User: The target is POC1 centriolar protein homolog B from Ixodidae, possibly just one domain of it.

Target sequence: MLWHLKEEKRALKLEGHKDSVFGVRFAPSGQCLASASRDMTVRFWITNTKYECKVLKAHTAAVRSLDFSPDGQSLATASDDKTVKVWSVQRQRVVCSLAEHANWVRSVRFSADGRLLATCGDDKTLRLWDASSKMCLHCFSDLGG

Starting minibinder sequence: GSNLVLAYRKKDGSTAAFDFGPVEPRKDLSPEEIKRREEELLEEIERESKEQGLSEEEKEEVKDLIREHFREKYQ

Co-folded model of the target and the binder:
Amino acid sequence: MLWHLKEEKRALKLEGHKDSVFGVRFAPSGQCLASASRDMTVRFWITNTKYECKVLKAHTAAVRSLDFSPDGQSLATASDDKTVKVWSVQRQRVVCSLAEHANWVRSVRFSADGRLLATCGDDKTLRLWDASSKMCLHCFSDLGG
Amino acid sequence: GSNLVLAYRKKDGSTAAFDFGPVEPRKDLSPEEIKRREEELLEEIERESKEQGLSEEEKEEVKDLIREHFREKYQ
Repeated sequence: MLWHLKEEKRALKLEGHKDSVFGVRFAPSGQCLASASRDMTVRFWITNTKYECKVLKAHTAAVRSLDFSPDGQSLATASDDKTVKVWSVQRQRVVCSLAEHANWVRSVRFSADGRLLATCGDDKTLRLWDASSKMCLHCFSDLGG
Repeated sequence: GSNLVLAYRKKDGSTAAFDFGPVEPRKDLSPEEIKRREEELLEEIERESKEQGLSEEEKEEVKDLIREHFREKYQ
């Protein structure tokens, strides 16, 4: 049996999104990546399989940002539909939808230890969430502007 | 058309990405026009690679994807 478990490709061509791509992130393992687009979809790509991707109709408006959890088991997505969604990477389905932002959500990031999720949006707030309970822990408002 | 996007996994594990928008092949393009389009994309990579933190070696790996793309679409 011939099999190779050597380095995955570091450079990939992604064709499929129908509009601007606002975020691309490799999973921590490097075996896959996800992309987020104005076309309202998220695509999962396998790094050593040409042309293979799974399309998720993730949001009802542009997907502005995404991030993998450090353990690679979760993906968070942020959208102009005012929501953040957390997805199971293995099951490729939504686990939770966070809908407390009052406008477009521009960015989402996991903390380095994976315990927190940070989101910011055009409602001029930054929110910190407990990644396991999905509860909003803090909301920071910027009154400048 | 679909957007042409390139992704590169840097040595520190972070992601560099280039979105060129829709780059649909046109069957009526002259060889000279095809070469010019390829050079435009290569120049964009050159310009943006410094901002994305790519080394010279990493930049060339990304440029090779563009060269391969044009070979596949127009060869």

Advisor: All structures and binding outcomes discussed here are computed, not measured.

User: What happens if the binder takes A7V and K73Q?

Advisor: The pair is expected to reduce affinity. In the binder's first strand, V7 keeps alanine's backbone hydrogen bonding with target L12, but packs against target L12, L14 and V24 instead of F26. In the second helix, neutral Q73 loses lysine's salt bridge to target E15. Either mutation could be responsible, and the starting sequence remains the working design.

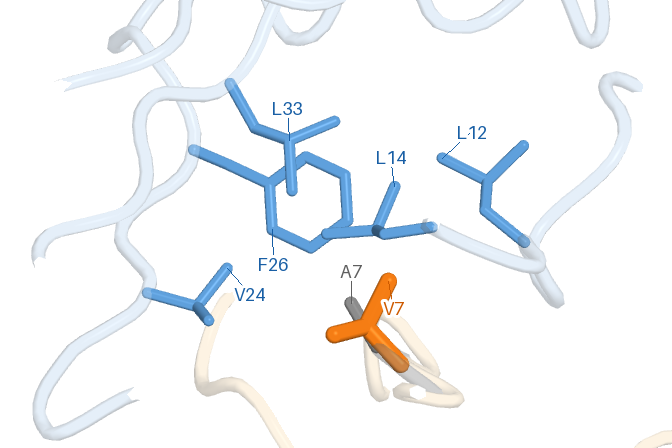
A7V beside target L12, L14, V24 and F26, with the old side chain gray, the new one orange and target residues blue. Throughout, dashed lines are the polar contacts of just the one model drawn; only those that persist from model to model count as bonds in the text.

User: What about E43D?

Advisor: E43D is predicted to be neutral and is not kept. This position in the binder's first helix has no stable target contact with either acidic side chain. A salt bridge from binder E72 to target K50 disappears, apparently at little cost.

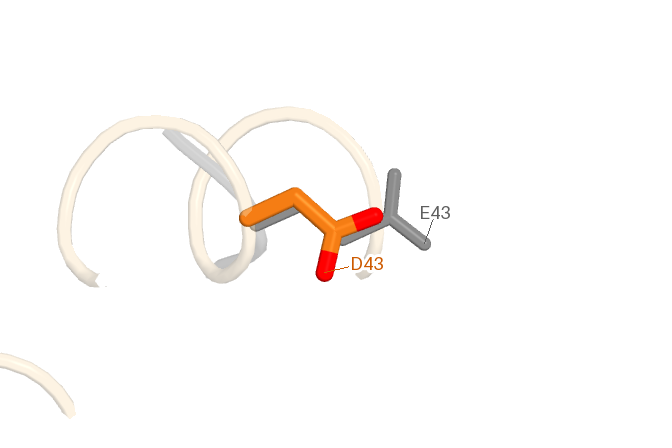
E43D, with no target residue near enough to draw.

User: How do G1R and R9I fare together?

Advisor: They are predicted to impair binding severely, and both are dropped. Binder G1 only grazes target K18. Binder R9, in the first strand, pairs its backbone with target R10, lies against F26 and G30, and hydrogen-bonds to the P28 backbone. Isoleucine lacks arginine's reach and polar tip, which may matter, but the mutant has no reliable placement and the two effects cannot be separated.

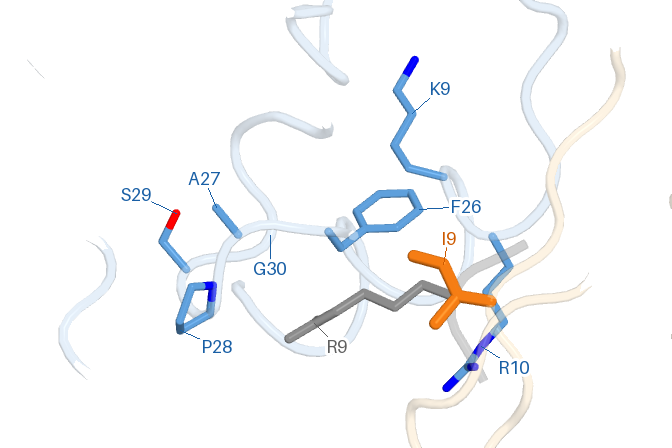
R9I near target R10, F26, P28 and G30.

User: And L6F with L65A?

Advisor: This combination is expected to enhance affinity and becomes the working design. Binder F6 rests against target K13, as leucine does, and its ring may offer the lysine's hydrocarbon stretch a broader surface. In the second helix, L65 packs against target A11 and L12, whereas A65 just brushes A11. The smaller residue might make room for the ring, but the contacts do not establish where the gain comes from.

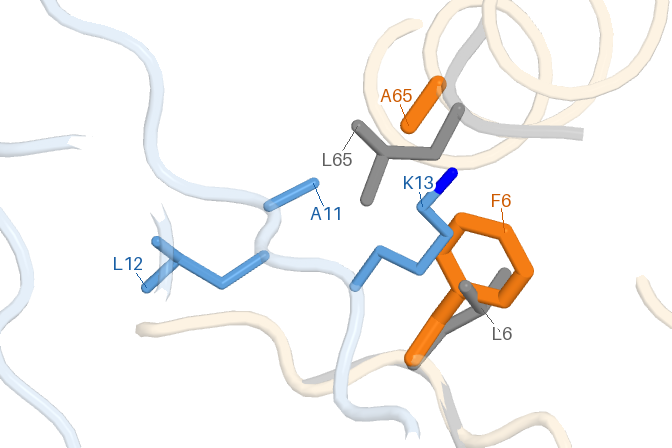
L6F and L65A with target A11, L12 and K13.

User: What do N3D and D19E do to that design?

Advisor: They are predicted to be strongly deleterious, so neither is adopted. Binder N3 pairs its backbone with target H17 and touches target D19, whereas D3 shifts to target S20 and V21. Binder E19 retains aspartate's hydrogen bond to the target V21 backbone. Repulsion between the new D3 and target D19 could explain the lost strand pairing, though N3D is not isolated here.

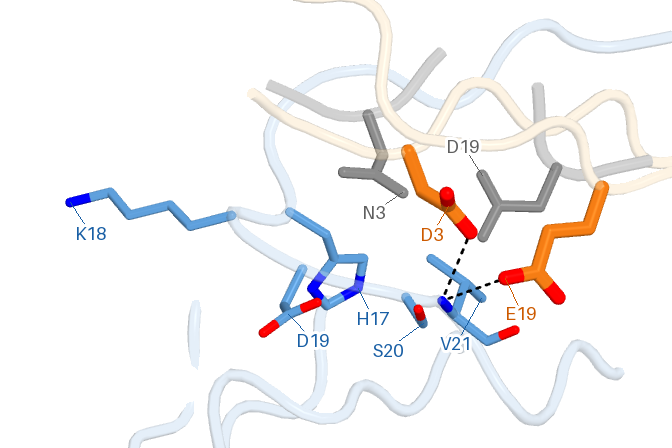
N3D and D19E alongside target H17, D19, S20 and V21.

User: What is the prediction for S2L plus H69W?

Advisor: Reduced affinity is expected, and the working design stands. Near the binder's N-terminus, L2 adds contact with target K18 to serine's contact with G16. In the second helix, W69 still leans on target K13 but lacks histidine's hydrogen bond to it. Losing that polar partner may outweigh the added packing, although either mutation could contribute.

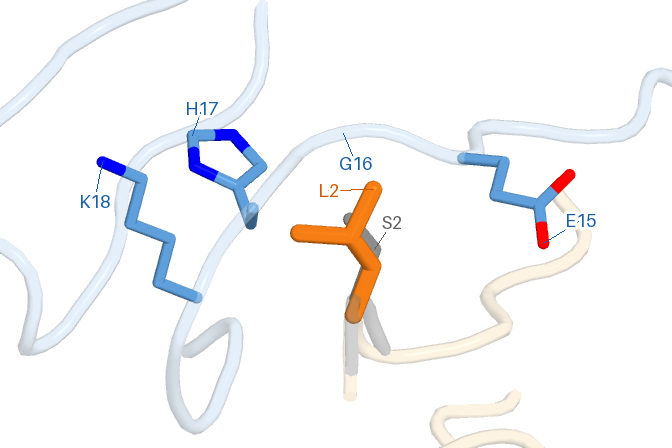
S2L next to target G16 and K18.

User: Suppose the binder has L4Q and A7S.

Advisor: A large drop in affinity is predicted, and the pair is set aside. In the working design's first strand, L4 packs against target K13 and E15, and A7 against target F26. Making both more polar plausibly weakens the packing along this strand, but the mutant's position is too uncertain to show new contacts.

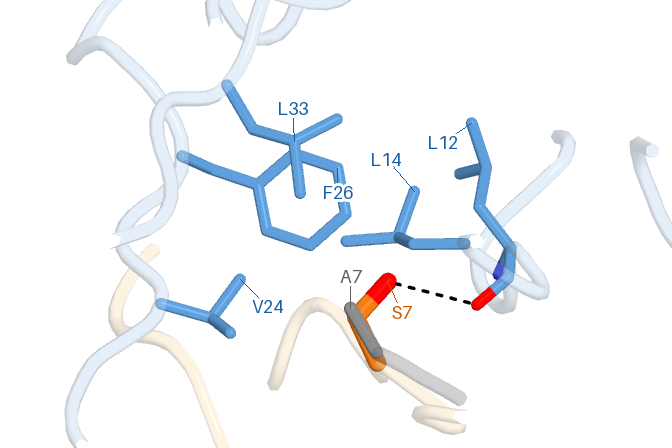
A7S among target L12, L14, V24 and F26.

User: What about K10E together with T15V?

Advisor: These are predicted to impair binding sharply and are not retained. Binder K10 hydrogen-bonds through its backbone to target R10. Binder T15, in the second strand, lies against target V24, R25 and F26 and hydrogen-bonds to the F26 backbone. The mutations reverse a charge and remove a hydroxyl, but with no dependable model of the complex, their shares are unclear.

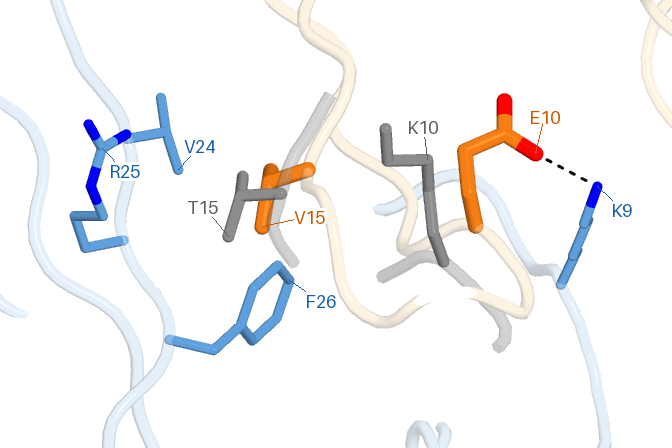
T15V and K10E with target K9, V24, R25 and F26.

User: How does H69D compare?

Advisor: It is expected to leave affinity about the same, so the binder keeps H69. Aspartate still packs against target K13 and replaces histidine's hydrogen bond with a salt bridge. This suggests that either kind of polar partner suits the lysine.

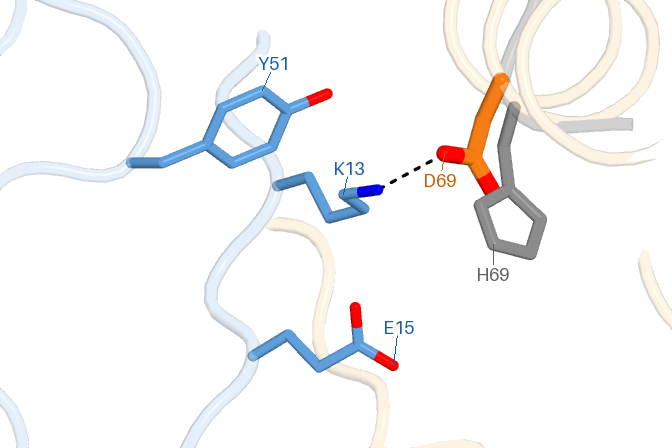
H69D near target K13, E15 and Y51.

User: And F6L combined with D19N?

Advisor: The mutant is predicted to be deleterious and is passed over. Binder L6 still contacts target K13, though without the ring. In the second strand, N19 loses aspartate's hydrogen bond to the target V21 backbone and hardly touches that residue. A carboxylate may be the better acceptor there, but undoing L6F could also account for the decline.

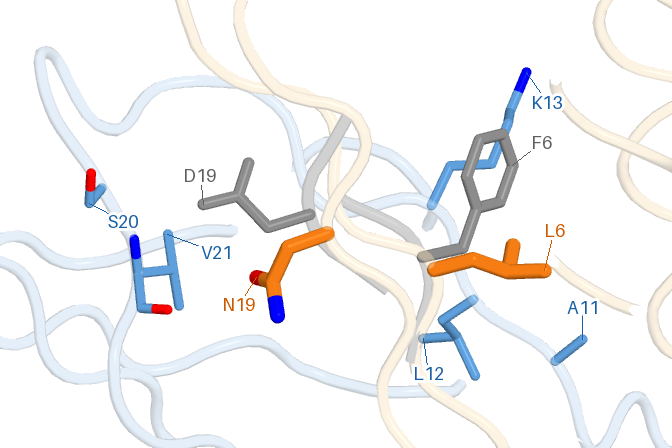
F6L and D19N with target A11, L12, K13, S20 and V21.

User: What does T15V do alone?

Advisor: T15V is expected to reduce affinity, so threonine stays. Valine has a similar shape and still touches target V24 and F26, but loses the R25 contact and the hydrogen bond to the F26 backbone. The hydroxyl therefore seems useful. The predicted loss is smaller than with K10E present, implicating that mutation too.

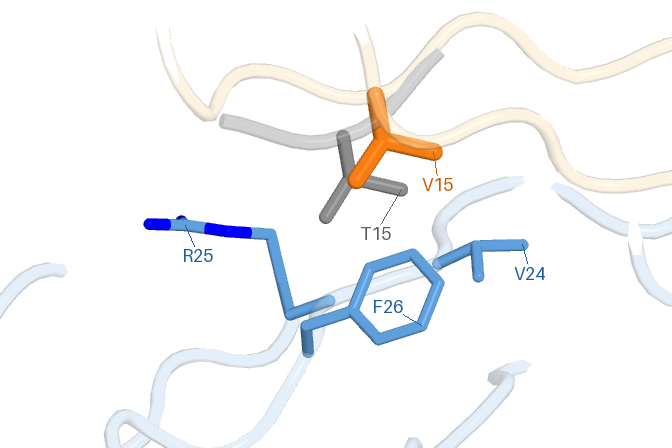
T15V against target V24, R25 and F26.

User: What about E72W?

Advisor: Binding is predicted to be impaired, and E72 is retained. From the binder's second helix, glutamate forms a salt bridge with target K13, while tryptophan makes no lasting target contact. Bulk appears to be a poor substitute for a complementary charge here.

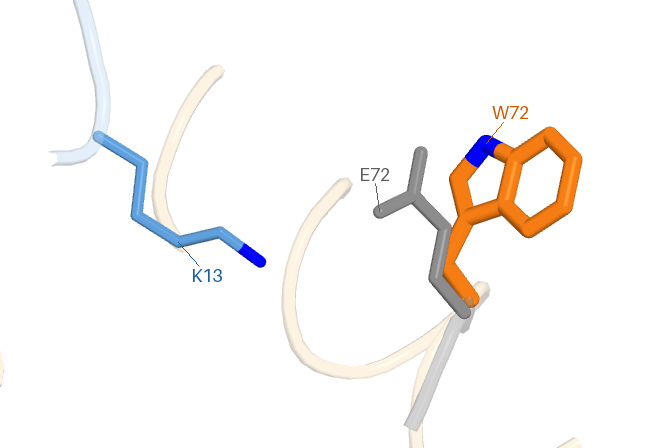
E72W and target K13.

User: What follows from F6E and D19V?

Advisor: Affinity is expected to fall steeply, and neither is carried forward. Binder F6 loses the ring that covers target K13, and binder D19 loses the carboxylate that hydrogen-bonds to the target V21 backbone. Glutamate might in principle pair with the lysine, but no credible bound arrangement emerges, and either change could be the cause.

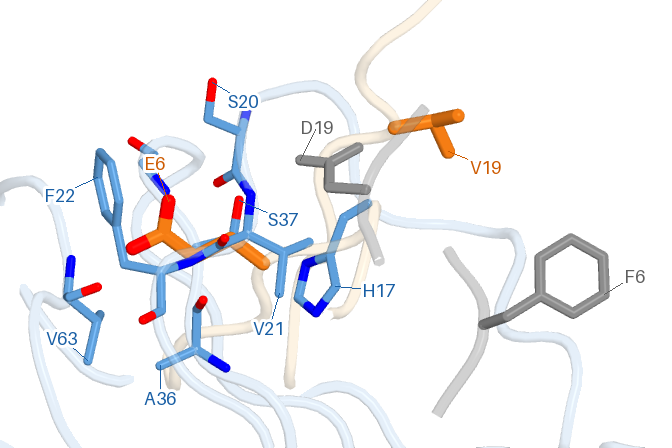
D19V and F6E laid onto the earlier design's pose, with target residues including H17, S20, V21 and F22.

User: How about A7S by itself?

Advisor: It is predicted to be deleterious, so A7 remains. Serine preserves the backbone pairing with target L12 and the contact with F26, and even adds a hydrogen bond to the L12 backbone. Burying a hydroxyl among hydrophobic residues probably costs more than that bond returns. The larger predicted loss with L4Q included suggests that binder L4 also matters.

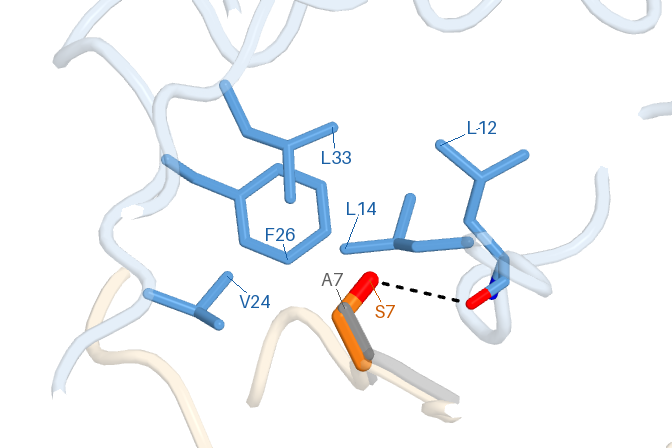
A7S with target L12, L14, V24, F26 and L33.

User: And K10N?

Advisor: K10N is predicted to impair binding greatly and is discarded, with no trustworthy placement on the target. Binder K10 contacts target R10 through its backbone, which asparagine could also supply, so the contacts do not explain this result. Lysine may help maintain the shape of the strand's end, which would also fit the K10E pair.

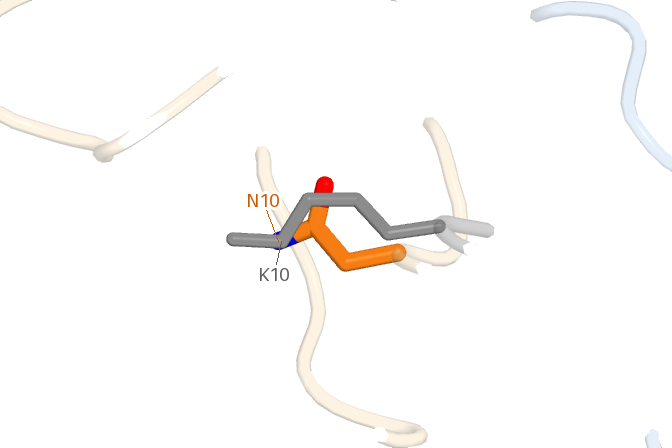
K10N, with no target residue close enough to be shown.

User: What is expected from A7K with E68D?

Advisor: A major reduction in affinity is expected, and both are rejected. Lysine puts a long, charged chain where binder A7 fits against target F26. In the second helix, aspartate shortens binder E68, which forms a salt bridge with target K9. Both are plausible liabilities, but the mutant's binding mode is unresolved.

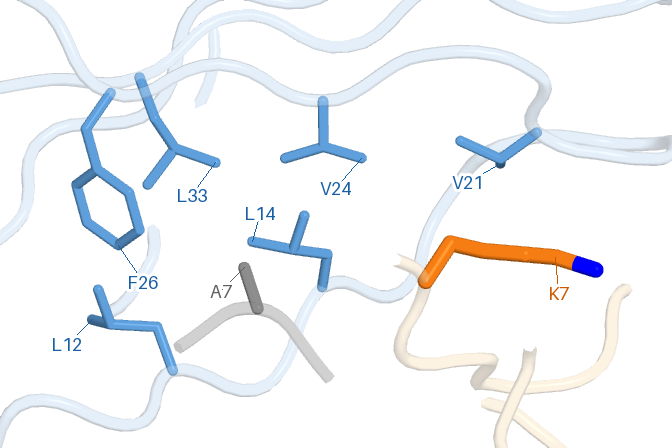
A7K laid onto the earlier design's pose, among target L12, L14, V24 and F26.

User: What about A7L?

Advisor: Leucine is predicted to be highly deleterious, leaving the working design unchanged. Although it matches the hydrophobic surroundings of target F26, the complex cannot be modelled with confidence. The likely problem is size: a large side chain could keep the binder's strand from pairing with target L12. That reading also fits the valine and lysine mutants.

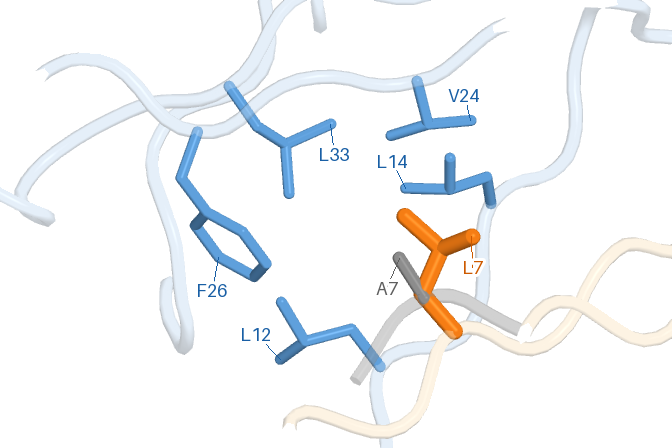
A7L surrounded by target L12, L14, V24, F26 and L33.

User: How does K59A fare?

Advisor: K59A is predicted to improve binding and joins the working design. Neither lysine nor alanine at this position in the binder's second helix has a persistent target contact, so the interface offers no explanation. Alanine favors helices and might steady the binder's fold, but that is conjecture.

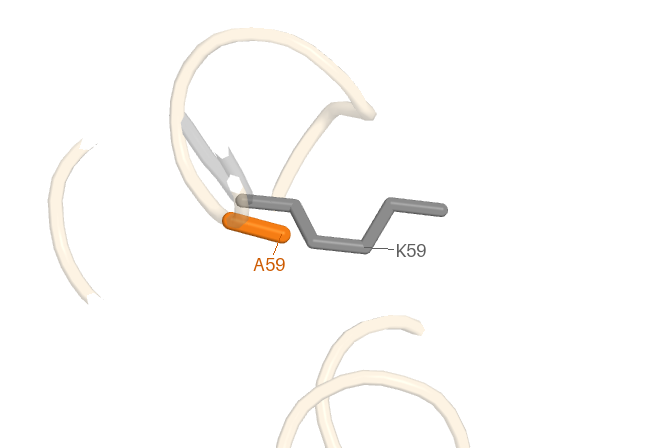
K59A, with no target residue within drawing range.

User: And Y8F with A65G?

Advisor: The pair is expected to reduce affinity substantially and is not taken up. Binder F8 packs against target R10 and A11 just as tyrosine does, while G65 loses alanine's slight contact with A11. Binder E61 gains a salt bridge to target R10, but binder R9 loses its backbone pairing with that residue and binder K10 its backbone hydrogen bond. A more flexible helix or the missing tyrosine hydroxyl could be unsettling this end of the strand.

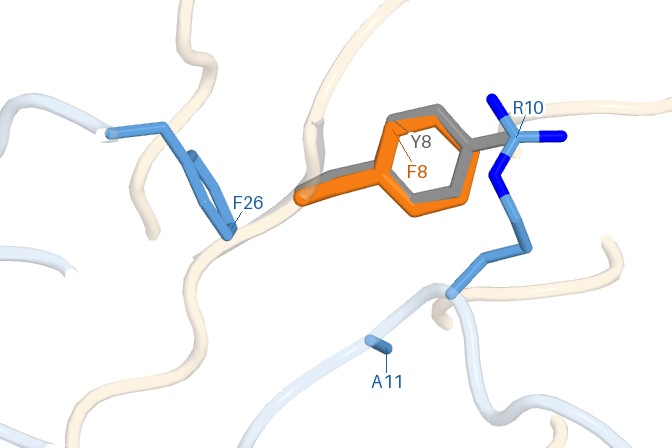
Y8F near target R10, A11 and F26.

User: Which design is best overall, and what does this target want from a binder?

Advisor: The best design carries L6F, K59A and L65A. It is predicted to bind better than the start, with a confidently modelled interface.

Final sequence: GSNLVFAYRKKDGSTAAFDFGPVEPRKDLSPEEIKRREEELLEEIERESKEQGLSEEEAEEVKDAIREHFREKYQ

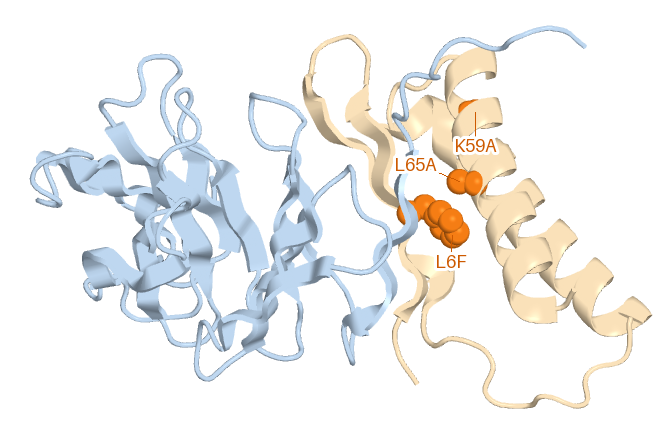
The whole final complex, with the target pale blue, the binder pale orange and side chains that differ from the start as orange spheres.

The predictions favor a binder strand running along the target's, with binder N3, V5, A7 and R9 pairing through their backbones with target H17, L14, L12 and R10. Binder position 7 does best small and nonpolar, beside target F26, while V5 packs against target L14 and V21. In the second strand, T15 offers a hydroxyl to the target F26 backbone, and binder D19 hydrogen-bonds to the target V21 backbone.

Around target K13, the favored arrangement combines packing from binder L4 and F6, a polar partner such as histidine or aspartate at 69, and an acid at 72. Alanine is favored at binder 59, and at 65 in combination with F6.

The predictions argue against bulk or polarity at binder position 7, removing the hydroxyl at 15, trading the charge at 72 for tryptophan, and replacing K10. They also caution against an acid at 3, isoleucine at 9 and glycine at 65, though each of those appears only alongside another mutation.